Reading a nanobody interface on a glycosyl transferase domain

The surface our binder covers is mostly helical, with a strand along one edge and loops at the rim, and it mixes hydrophobic side chains with lysines and aspartates. It belongs to a glycosyl transferase family 28 C-terminal domain-containing protein from the Terrabacteria group. Every structure and binding outcome here comes from prediction, and none has been measured.

Target sequence: MILVLLGTQNNSFHRLLEEVEKNIKNKTIQEEVIVQAGYTKFESKNMKIIDLMSKEELAEYQDKASLIITHGGVGSIISSIEKGKKVIAVPRKHEYGEHVNNHQIQIIKDFTDKGYIIGIENVEDLHDAIIKSKTFEPIKYQPNNSKMLKIIENFIENI

Starting nanobody (VHH): EVQLVESGGGLVQPGGSLRLSCAASGRISSIFAVGWFRQAPGQEREFVALIQWRGDASDYSDSAKGRFTISRDNAKNTVYLQMNSLKPEDTGVYFCAAVLRNSVRFDYWGQGTQVTVSS

The two are predicted to dock like this:
């Protein structure tokens, strides 16, 4: 199954779910899709929409996932790559009212440059990112990895 | 620049087999993966199979699993799609496409080869 993580931020990320729906309809996605929607309101016959998940529920869905599509939250990315999962990350953007700023773009770039994830900047690239993910082999995450510590330190210092 | 040229399409009876070839040239060292896509008349292009350019990983759409095999000949810079147990619904134009290591987009496409499975 594919797991989609929008996180628990108050702002809507409706754009990502619209693009996921498009990729289900064009058969690029042929697996079951489960969504952690948070505060995003979205109706679909093609996805299982769950508003909020407990920590235990989220971990269970992450363990079952063949692919995780997530917003650019550091927590969502780290918890997914710790489990050795393939991750596509899509930034929430200020111009769409999805976030107070555009810091997720840099977060995603940092993880992408280290080989942990497939980062995209534009939702329209989700189609090709899903296909590329089929043969993507992420760099193994290690909790004490200095690359990961530098990513986290850089994010904290730029808040 | 990457150039891709497909060959091996044709007319085949249901249950038959075809082998498609995708020859790559140009800046091929930058390729991450090569995939096969198909398009029937009046329909959107759909994914069929993908293989790493310099690795062992491959994957398939649900409709291709068990019938189609993607492979690579590194000496010839060529990717193959062996299609067995062909069905009329496999009819369409088959394209190969490449995604580069530093990109997410499939930016390089062949011109396509016609596959017709006649009942």
């Amino acid at each position: 199954m594919i797991l989609v993580l929008l996180g628990t931020q108050n702002n809507s990320f409706h754009r990502l779910l619209e693009e996921v729906e498009k990729n289900i309809k064009n058969k690029t996605i042929q697996e079951e899709v489960i969504v952690q929607a948070g505060y995003t309101k979205f109706e679909s016959k093609n996805m299982k929409i769950i508003d909020l998940m407990s920590k235990e529920e989220l971990a269970e869905y992450q363990d079952k996932a063949s692919l995780i599509i997530t917003h650019g939250g550091v927590g969502s990315i780290i918890s997914s790559i710790e489990k050795g999962k393939k991750v596509i990350a899509v930034p929430r953007k200020h111009e769409y009212g999805e976030h107070v700023n555009n810091h997720q773009i840099q977060i995603i770039k940092d993880f992408t440059d280290k080989g942990y994830i497939i980062g995209i900047e534009n939702v329209e690239d989700l189609h090709d990112a899903i296909i590329k993910s089929k043969t993507f082999e992420p760099i193994k995450y290690q909790p004490n990895n200095s690359k990961m510590l530098k990513i986290i330190e850089n994010f904290i210092e730029n808040i | 620049e990457v150039q891709l040229v497909e060959s091996g399409g044709g007319l085949v009876q249901p249950g038959g087999s075809l082998r498609l070839s995708c020859a790559a040239s140009g800046r091929i060292s930058s390729i991450f993966a090569v995939g096969w896509f198909r398009q029937a008349p009046g329909q959107e292009r759909e994914f069929v199979a993908l293989i790493q350019w310099r690795g062992d990983a491959s994957d398939y759409s649900d409709s291709a699993k068990g019938r189609f095999t993607i492979s690579r000949d590194n000496a010839k810079n060529t990717v193959y799609l062996q299609m067995n147990s062909l069905k009329p619904e496999d009819t369409g134009v088959y394209f190969c496409a490449a995604v580069l290591r530093n990109s997410v987009r499939f930016d390089y496409w062949g011109q396509g080869t016609q596959v017709t499975v006649s009942s």

Residues are numbered sequentially along each chain, not by an antibody scheme. In the starting model, the binder's CDR3 lies across target residues I120, D125, D128, A129, I131 and K132. CDR2 meets the target from I131 to E137, CDR1 touches K132 and T135, and the framework reaches I131, K134 and Q30. Every mutation is in the binder, and each variant is made from and compared with the baseline, the best design so far.

1. Q: Does the Q52N variant show enhanced predicted affinity over the baseline? A: No, it is greatly diminished. In the baseline, Q52 of CDR2 packs against target T135 and hydrogen-bonds to both the T135 backbone and E137. Asparagine keeps the amide but is one carbon shorter, so it may fall short of this edge of the site. The variant has no reliable bound model in which to check that idea, and Q52 stays.

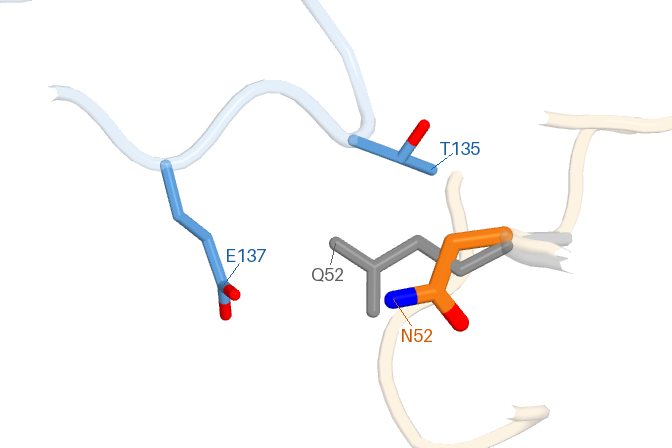
Q52N laid onto the baseline pose near target T135 and E137, with the old side chain gray, the new one orange and target residues blue. Dashes in these pictures mark polar contacts in a single prediction; some don't hold up in repeat predictions, and the text doesn't count them.

2. Q: How, does Q52R change predicted binding? A: It erodes binding severely, and the complex can no longer be modelled with confidence. Arginine might seem a natural partner for target E137, but it is longer than glutamine and its charged tip only donates hydrogen bonds. With both a shorter and a longer replacement faring badly, we can infer that glutamine's size suits the space beside T135.

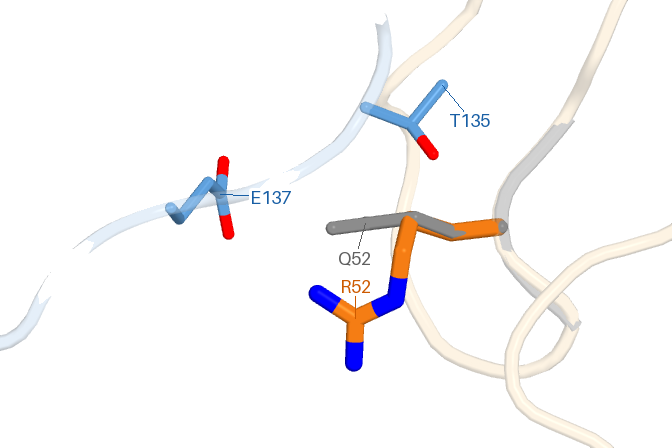
Q52R laid onto the baseline pose, with target T135 and E137.

3. Q: Does V99T with R101V cost us anything in predicted binding? A: Yes, a great deal, and no dependable pose remains. Both CDR3 residues attend to target K132 in the baseline, V99 by packing and R101 through a backbone hydrogen bond. Threonine puts a hydroxyl into a nonpolar contact, while a branched valine could reshape the backbone that makes the bond. Either or both may be responsible.

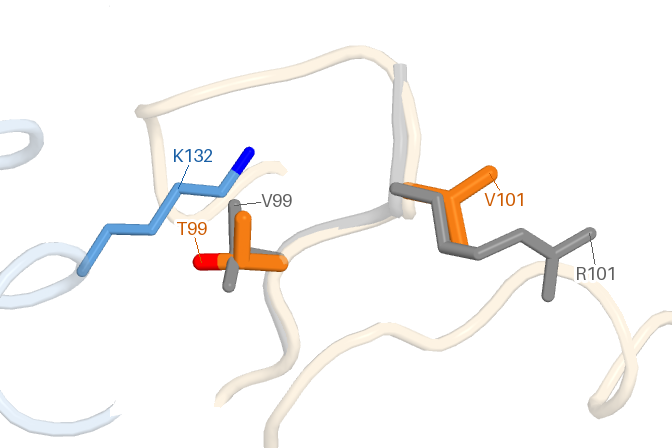
V99T and R101V laid onto the baseline pose around target K132.

4. Q: Where does the variant with L50I and S58D land relative to the baseline? A: Above it in predicted binding. In CDR2, L50 packs against target I131 and T135, and I50 keeps both while adding K134. Isoleucine is equally hydrophobic but branches nearer the backbone, which may fit this patch more closely. Position 58 only grazes T135, as serine or aspartate. The contacts point toward I50, though this pair alone cannot assign credit. Both mutations enter the baseline.

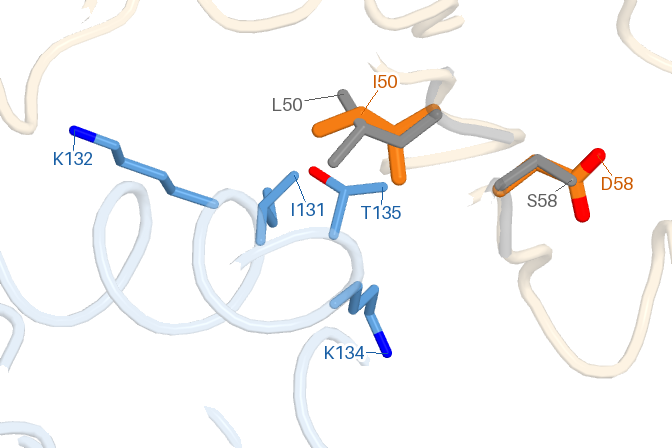
L50I and S58D beside target I131, K132, K134 and T135.

5. Q: Is affinity predicted to be enhanced by I50D? A: No, it falls far below the baseline, and the binder's placement becomes uncertain. I50 rests against target I131, K134 and T135. Aspartate could in principle pair with the lysine, but it gives up the hydrophobic contact and probably buries a charge next to I131, where shedding its water would be costly.

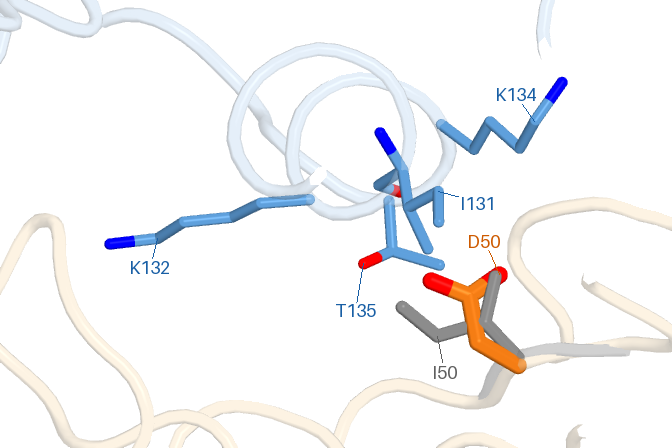
I50D laid onto the baseline pose, with target I131, K132, K134 and T135.

6. Q: Briefly, what does F106E do to modelled binding? A: It erodes it heavily, leaving no trustworthy complex. F106 in CDR3 packs against target D128 and I131, and its backbone hydrogen-bonds to D128. Glutamate has the same backbone atoms, so suspicion falls on the side chain: it removes a broad nonpolar face from I131 and brings a negative charge close to an aspartate.

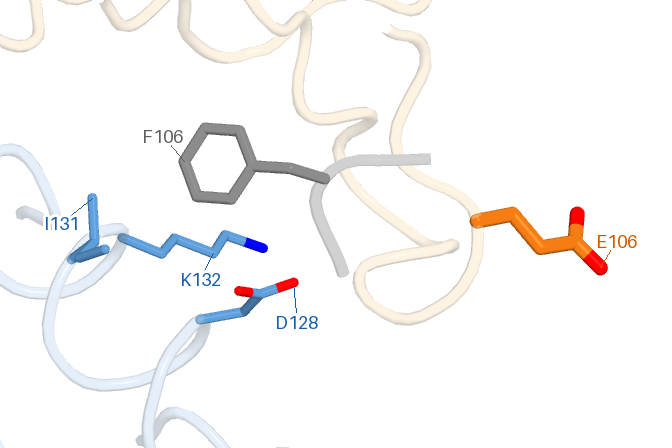
F106E laid onto the baseline pose, with target D128, I131 and K132.

7. Q: Is there a predicted cost to A57P with R105K? A: Yes, much of the binding is lost, along with any confident pose. A57 in CDR2 packs on target T135, while R105 in CDR3 packs on D125 and forms a salt bridge with it. Proline restricts the backbone, and lysine keeps the charge without arginine's flat, forked hydrogen-bonding group. Both are plausible causes, and we cannot separate them.

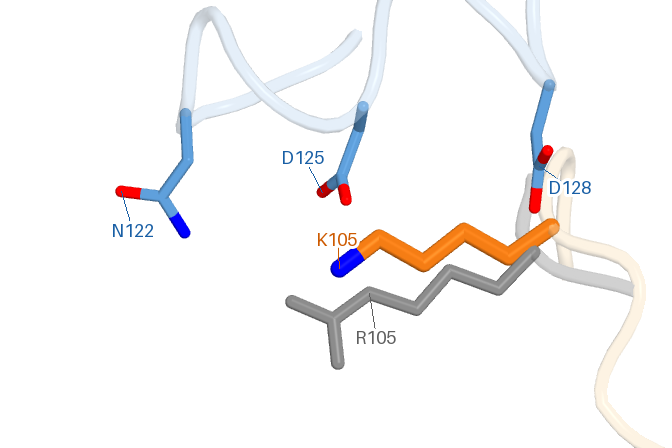
R105K laid onto the baseline pose, with target N122, D125 and D128.

8. Q: Where does the I50F variant land against the baseline? A: Far below it in the prediction, with no convincing bound arrangement. Phenylalanine is hydrophobic, like the isoleucine that fits against target I131, K134 and T135, but its ring is larger and rigid. The likely lesson is that this spot selects for shape as well as nonpolar character.

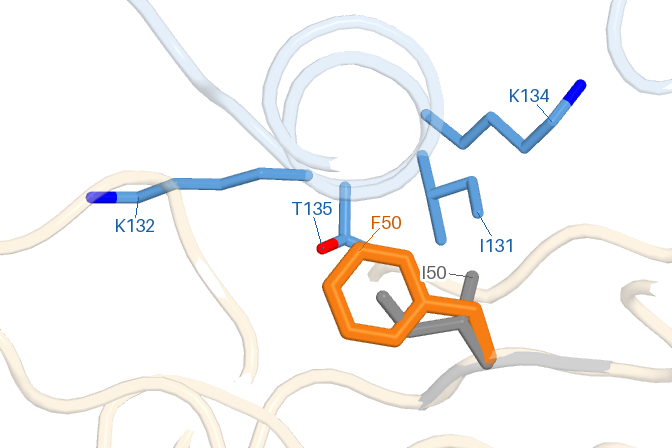
I50F laid onto the baseline pose, with target I131, K132, K134 and T135.

9. Q: Does the variant with L100Q and S103Y show enhanced computed affinity? A: No, it is sharply diminished, and the pose is unresolved. In the baseline CDR3, L100 only brushes target K132, while the backbone of S103 hydrogen-bonds to it. A bulky tyrosine might crowd this turn, or a polar glutamine might weaken the loop's own packing. The result counts against the pair without singling out either mutation.

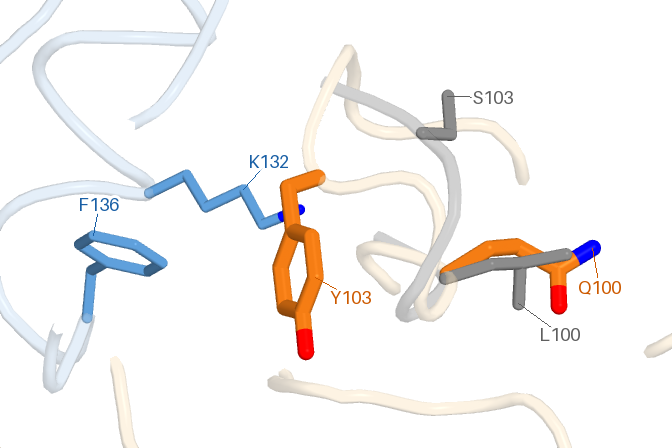
L100Q and S103Y laid onto the baseline pose, with target K132 and F136.

10. Q: In short, how does D59F change the binding we predict? A: It erodes it greatly, and the binder finds no well-defined position. D59 in CDR2 packs against target K134, placing an acid near a positive charge. Phenylalanine could lie along the lysine's carbon chain, but it removes that charge match and adds bulk, which seems a poor exchange.

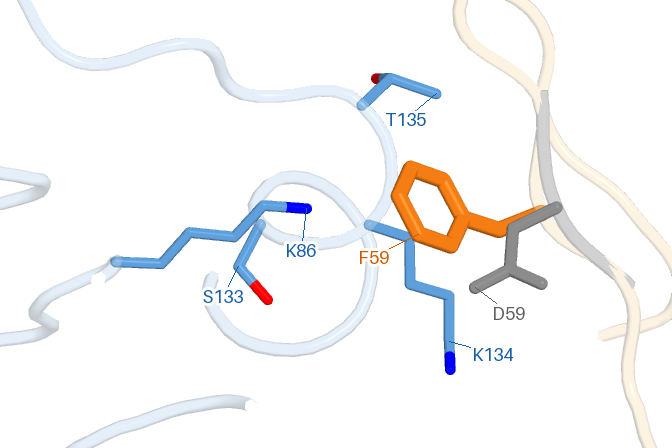
D59F laid onto the baseline pose, with target K86, S133, K134 and T135.

11. Q: Does I50Y cost us any predicted binding? A: Yes, the loss is large, and no reliable complex emerges. Tyrosine offers a hydroxyl to the polar groups of target K134 and T135, but it also brings a ring into the space isoleucine fills beside I131. Taken with phenylalanine and aspartate, this suggests that position 50 needs a medium-sized aliphatic side chain.

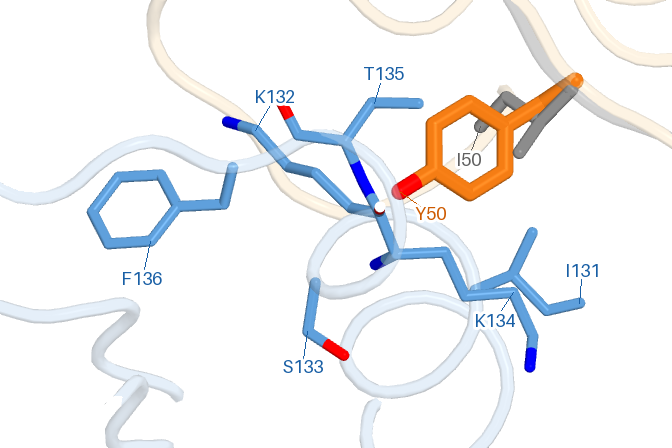
I50Y laid onto the baseline pose, with target residues I131 through F136.

12. Q: Where does the F32H variant land relative to the baseline? A: Above it, with stronger predicted binding. F32 in CDR1 packs on target K132, T135 and F136. Histidine gives up F136, keeps the other two and adds a hydrogen bond to T135, so a smaller, polar ring appears to suit this spot. Elsewhere, binder D59 gains a salt bridge to K134, while binder Q52 loses its hydrogen bonds to the T135 backbone and E137. Those two bonds therefore seem dispensable, despite the earlier sensitivity of Q52. H32 joins the baseline.

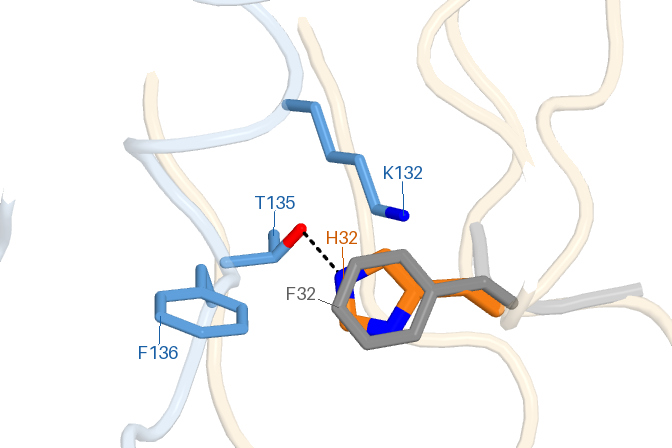
F32H beside target K132, T135 and F136.

13. Q: Does the V104W variant show enhanced affinity in the model? A: No, it is diminished. V104 in CDR3 packs against target I120, D125 and A129. Tryptophan keeps these, reaches E121 and hydrogen-bonds to D125, and binder Q52 recovers both its hydrogen bonds. However, binder R105 no longer packs on D125. The large ring may be nudging its neighbor aside, though the contacts do not fully explain the decline. V104 stays.

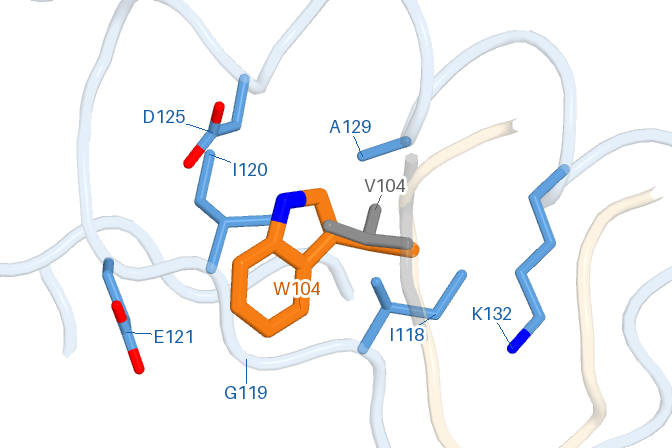
V104W among target I118, G119, I120, E121, D125, A129 and K132.

14. Q: What, briefly, does D58S do to predicted binding? A: It leaves binding about as it is. Either side chain makes only glancing contact with target T135, and binder Q52 regains its bond to the T135 backbone without evident benefit. Since this mutation undoes S58D, it suggests that L50I supplied the gain in variant 4, although H32 is now present too. The baseline keeps D58.

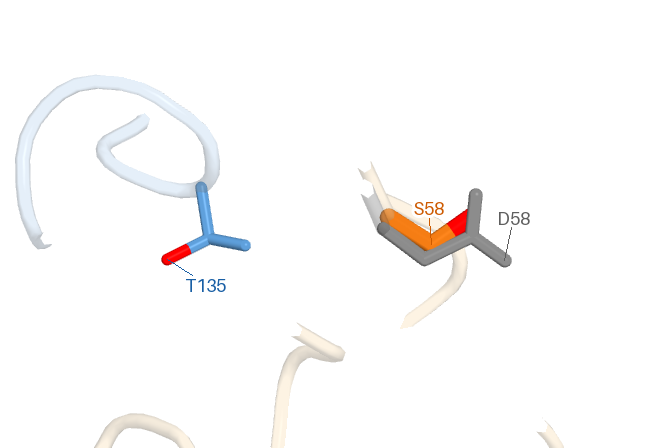
D58S near target T135.

15. Q: Do we pay anything in predicted binding for I51F? A: No appreciable cost; binding holds. Position 51 in CDR2 scarcely meets target T135, whether as isoleucine or phenylalanine. It probably points away from the interface, which would explain why a ring is tolerated here but not next door at position 50. With nothing gained, I51 stays.

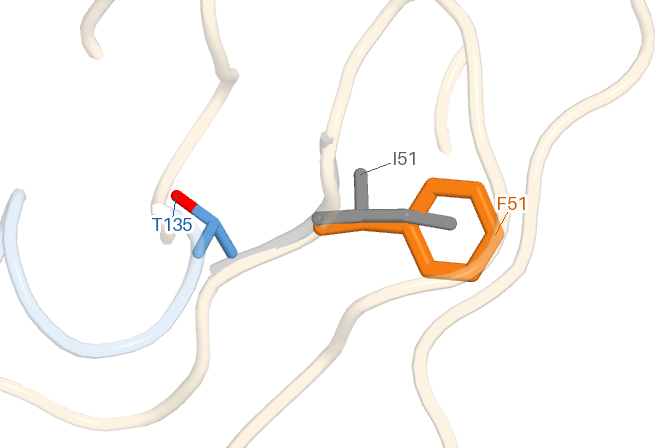
I51F near target T135.

16. Q: Where does the variant with D58T and F106L land? A: Far below the baseline in predicted binding, without a credible pose. D58 is peripheral to target T135, whereas F106 packs on D128 and I131 and bonds to D128 through its backbone. Leucine is nonpolar but may not cover what the ring covers. The tolerance of serine at 58 makes F106L the likelier cause, though threonine there is untested alone.

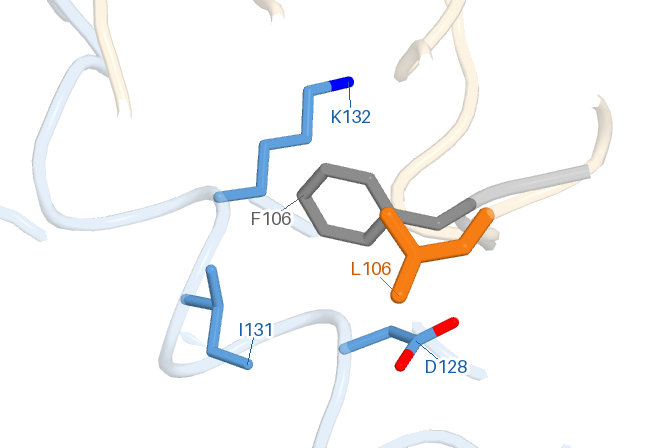
F106L laid onto the baseline pose, with target D128, I131 and K132.

17. Q: Does combining V104T and F106H enhance predicted affinity? A: No, it is greatly diminished, and the bound geometry is uncertain. Threonine matches valine's shape but brings a hydroxyl to the contact with target I120, D125 and A129. Histidine keeps a ring for D128 and I131, but a smaller, more polar one. Weakening neighboring hydrophobic contacts in CDR3 could explain the drop, though neither mutation is isolated.

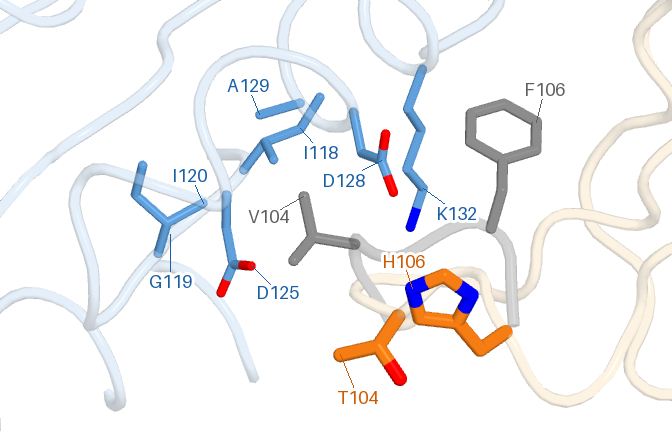
V104T and F106H laid onto the baseline pose, with target I120, D125, D128, A129 and K132 among the residues drawn.

The best design overall is variant 12, which carries F32H, L50I and S58D. It is predicted to bind far better than the starting nanobody, and its interface is modelled with confidence.

Final sequence: EVQLVESGGGLVQPGGSLRLSCAASGRISSIHAVGWFRQAPGQEREFVAIIQWRGDADDYSDSAKGRFTISRDNAKNTVYLQMNSLKPEDTGVYFCAAVLRNSVRFDYWGQGTQVTVSS

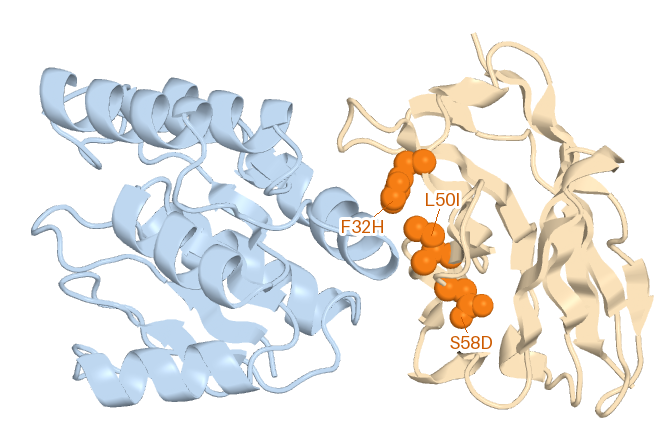
The whole final complex, with the target pale blue, the binder pale orange and the side chains that differ from the start as orange spheres.

So what does this target want? The predictions favor nonpolar cover over target I131, supplied by binder F37, F47, I50 and F106. Isoleucine does best among the residues tried at 50, and every variant that replaces F106 fares badly. Beside target T135, they favor a small hydrogen-bonding ring at binder position 32 and glutamine at 52.

The modelled charges are matched, with binder D59 against target K134 and binder R105 against target D125. CDR3 holds target K132 through V99 and the backbones of residues 100, 101 and 103, while a compact valine at 104 suits target I120 and A129. Binder positions 51 and 58 tolerate the single changes tried.

The predictions argue against an acid or an aromatic ring at 50, an acid at 106, asparagine or arginine at 52, phenylalanine at 59 and tryptophan at 104. They favor close fit and matched chemistry over added bulk, even when the larger side chain touches more of the target.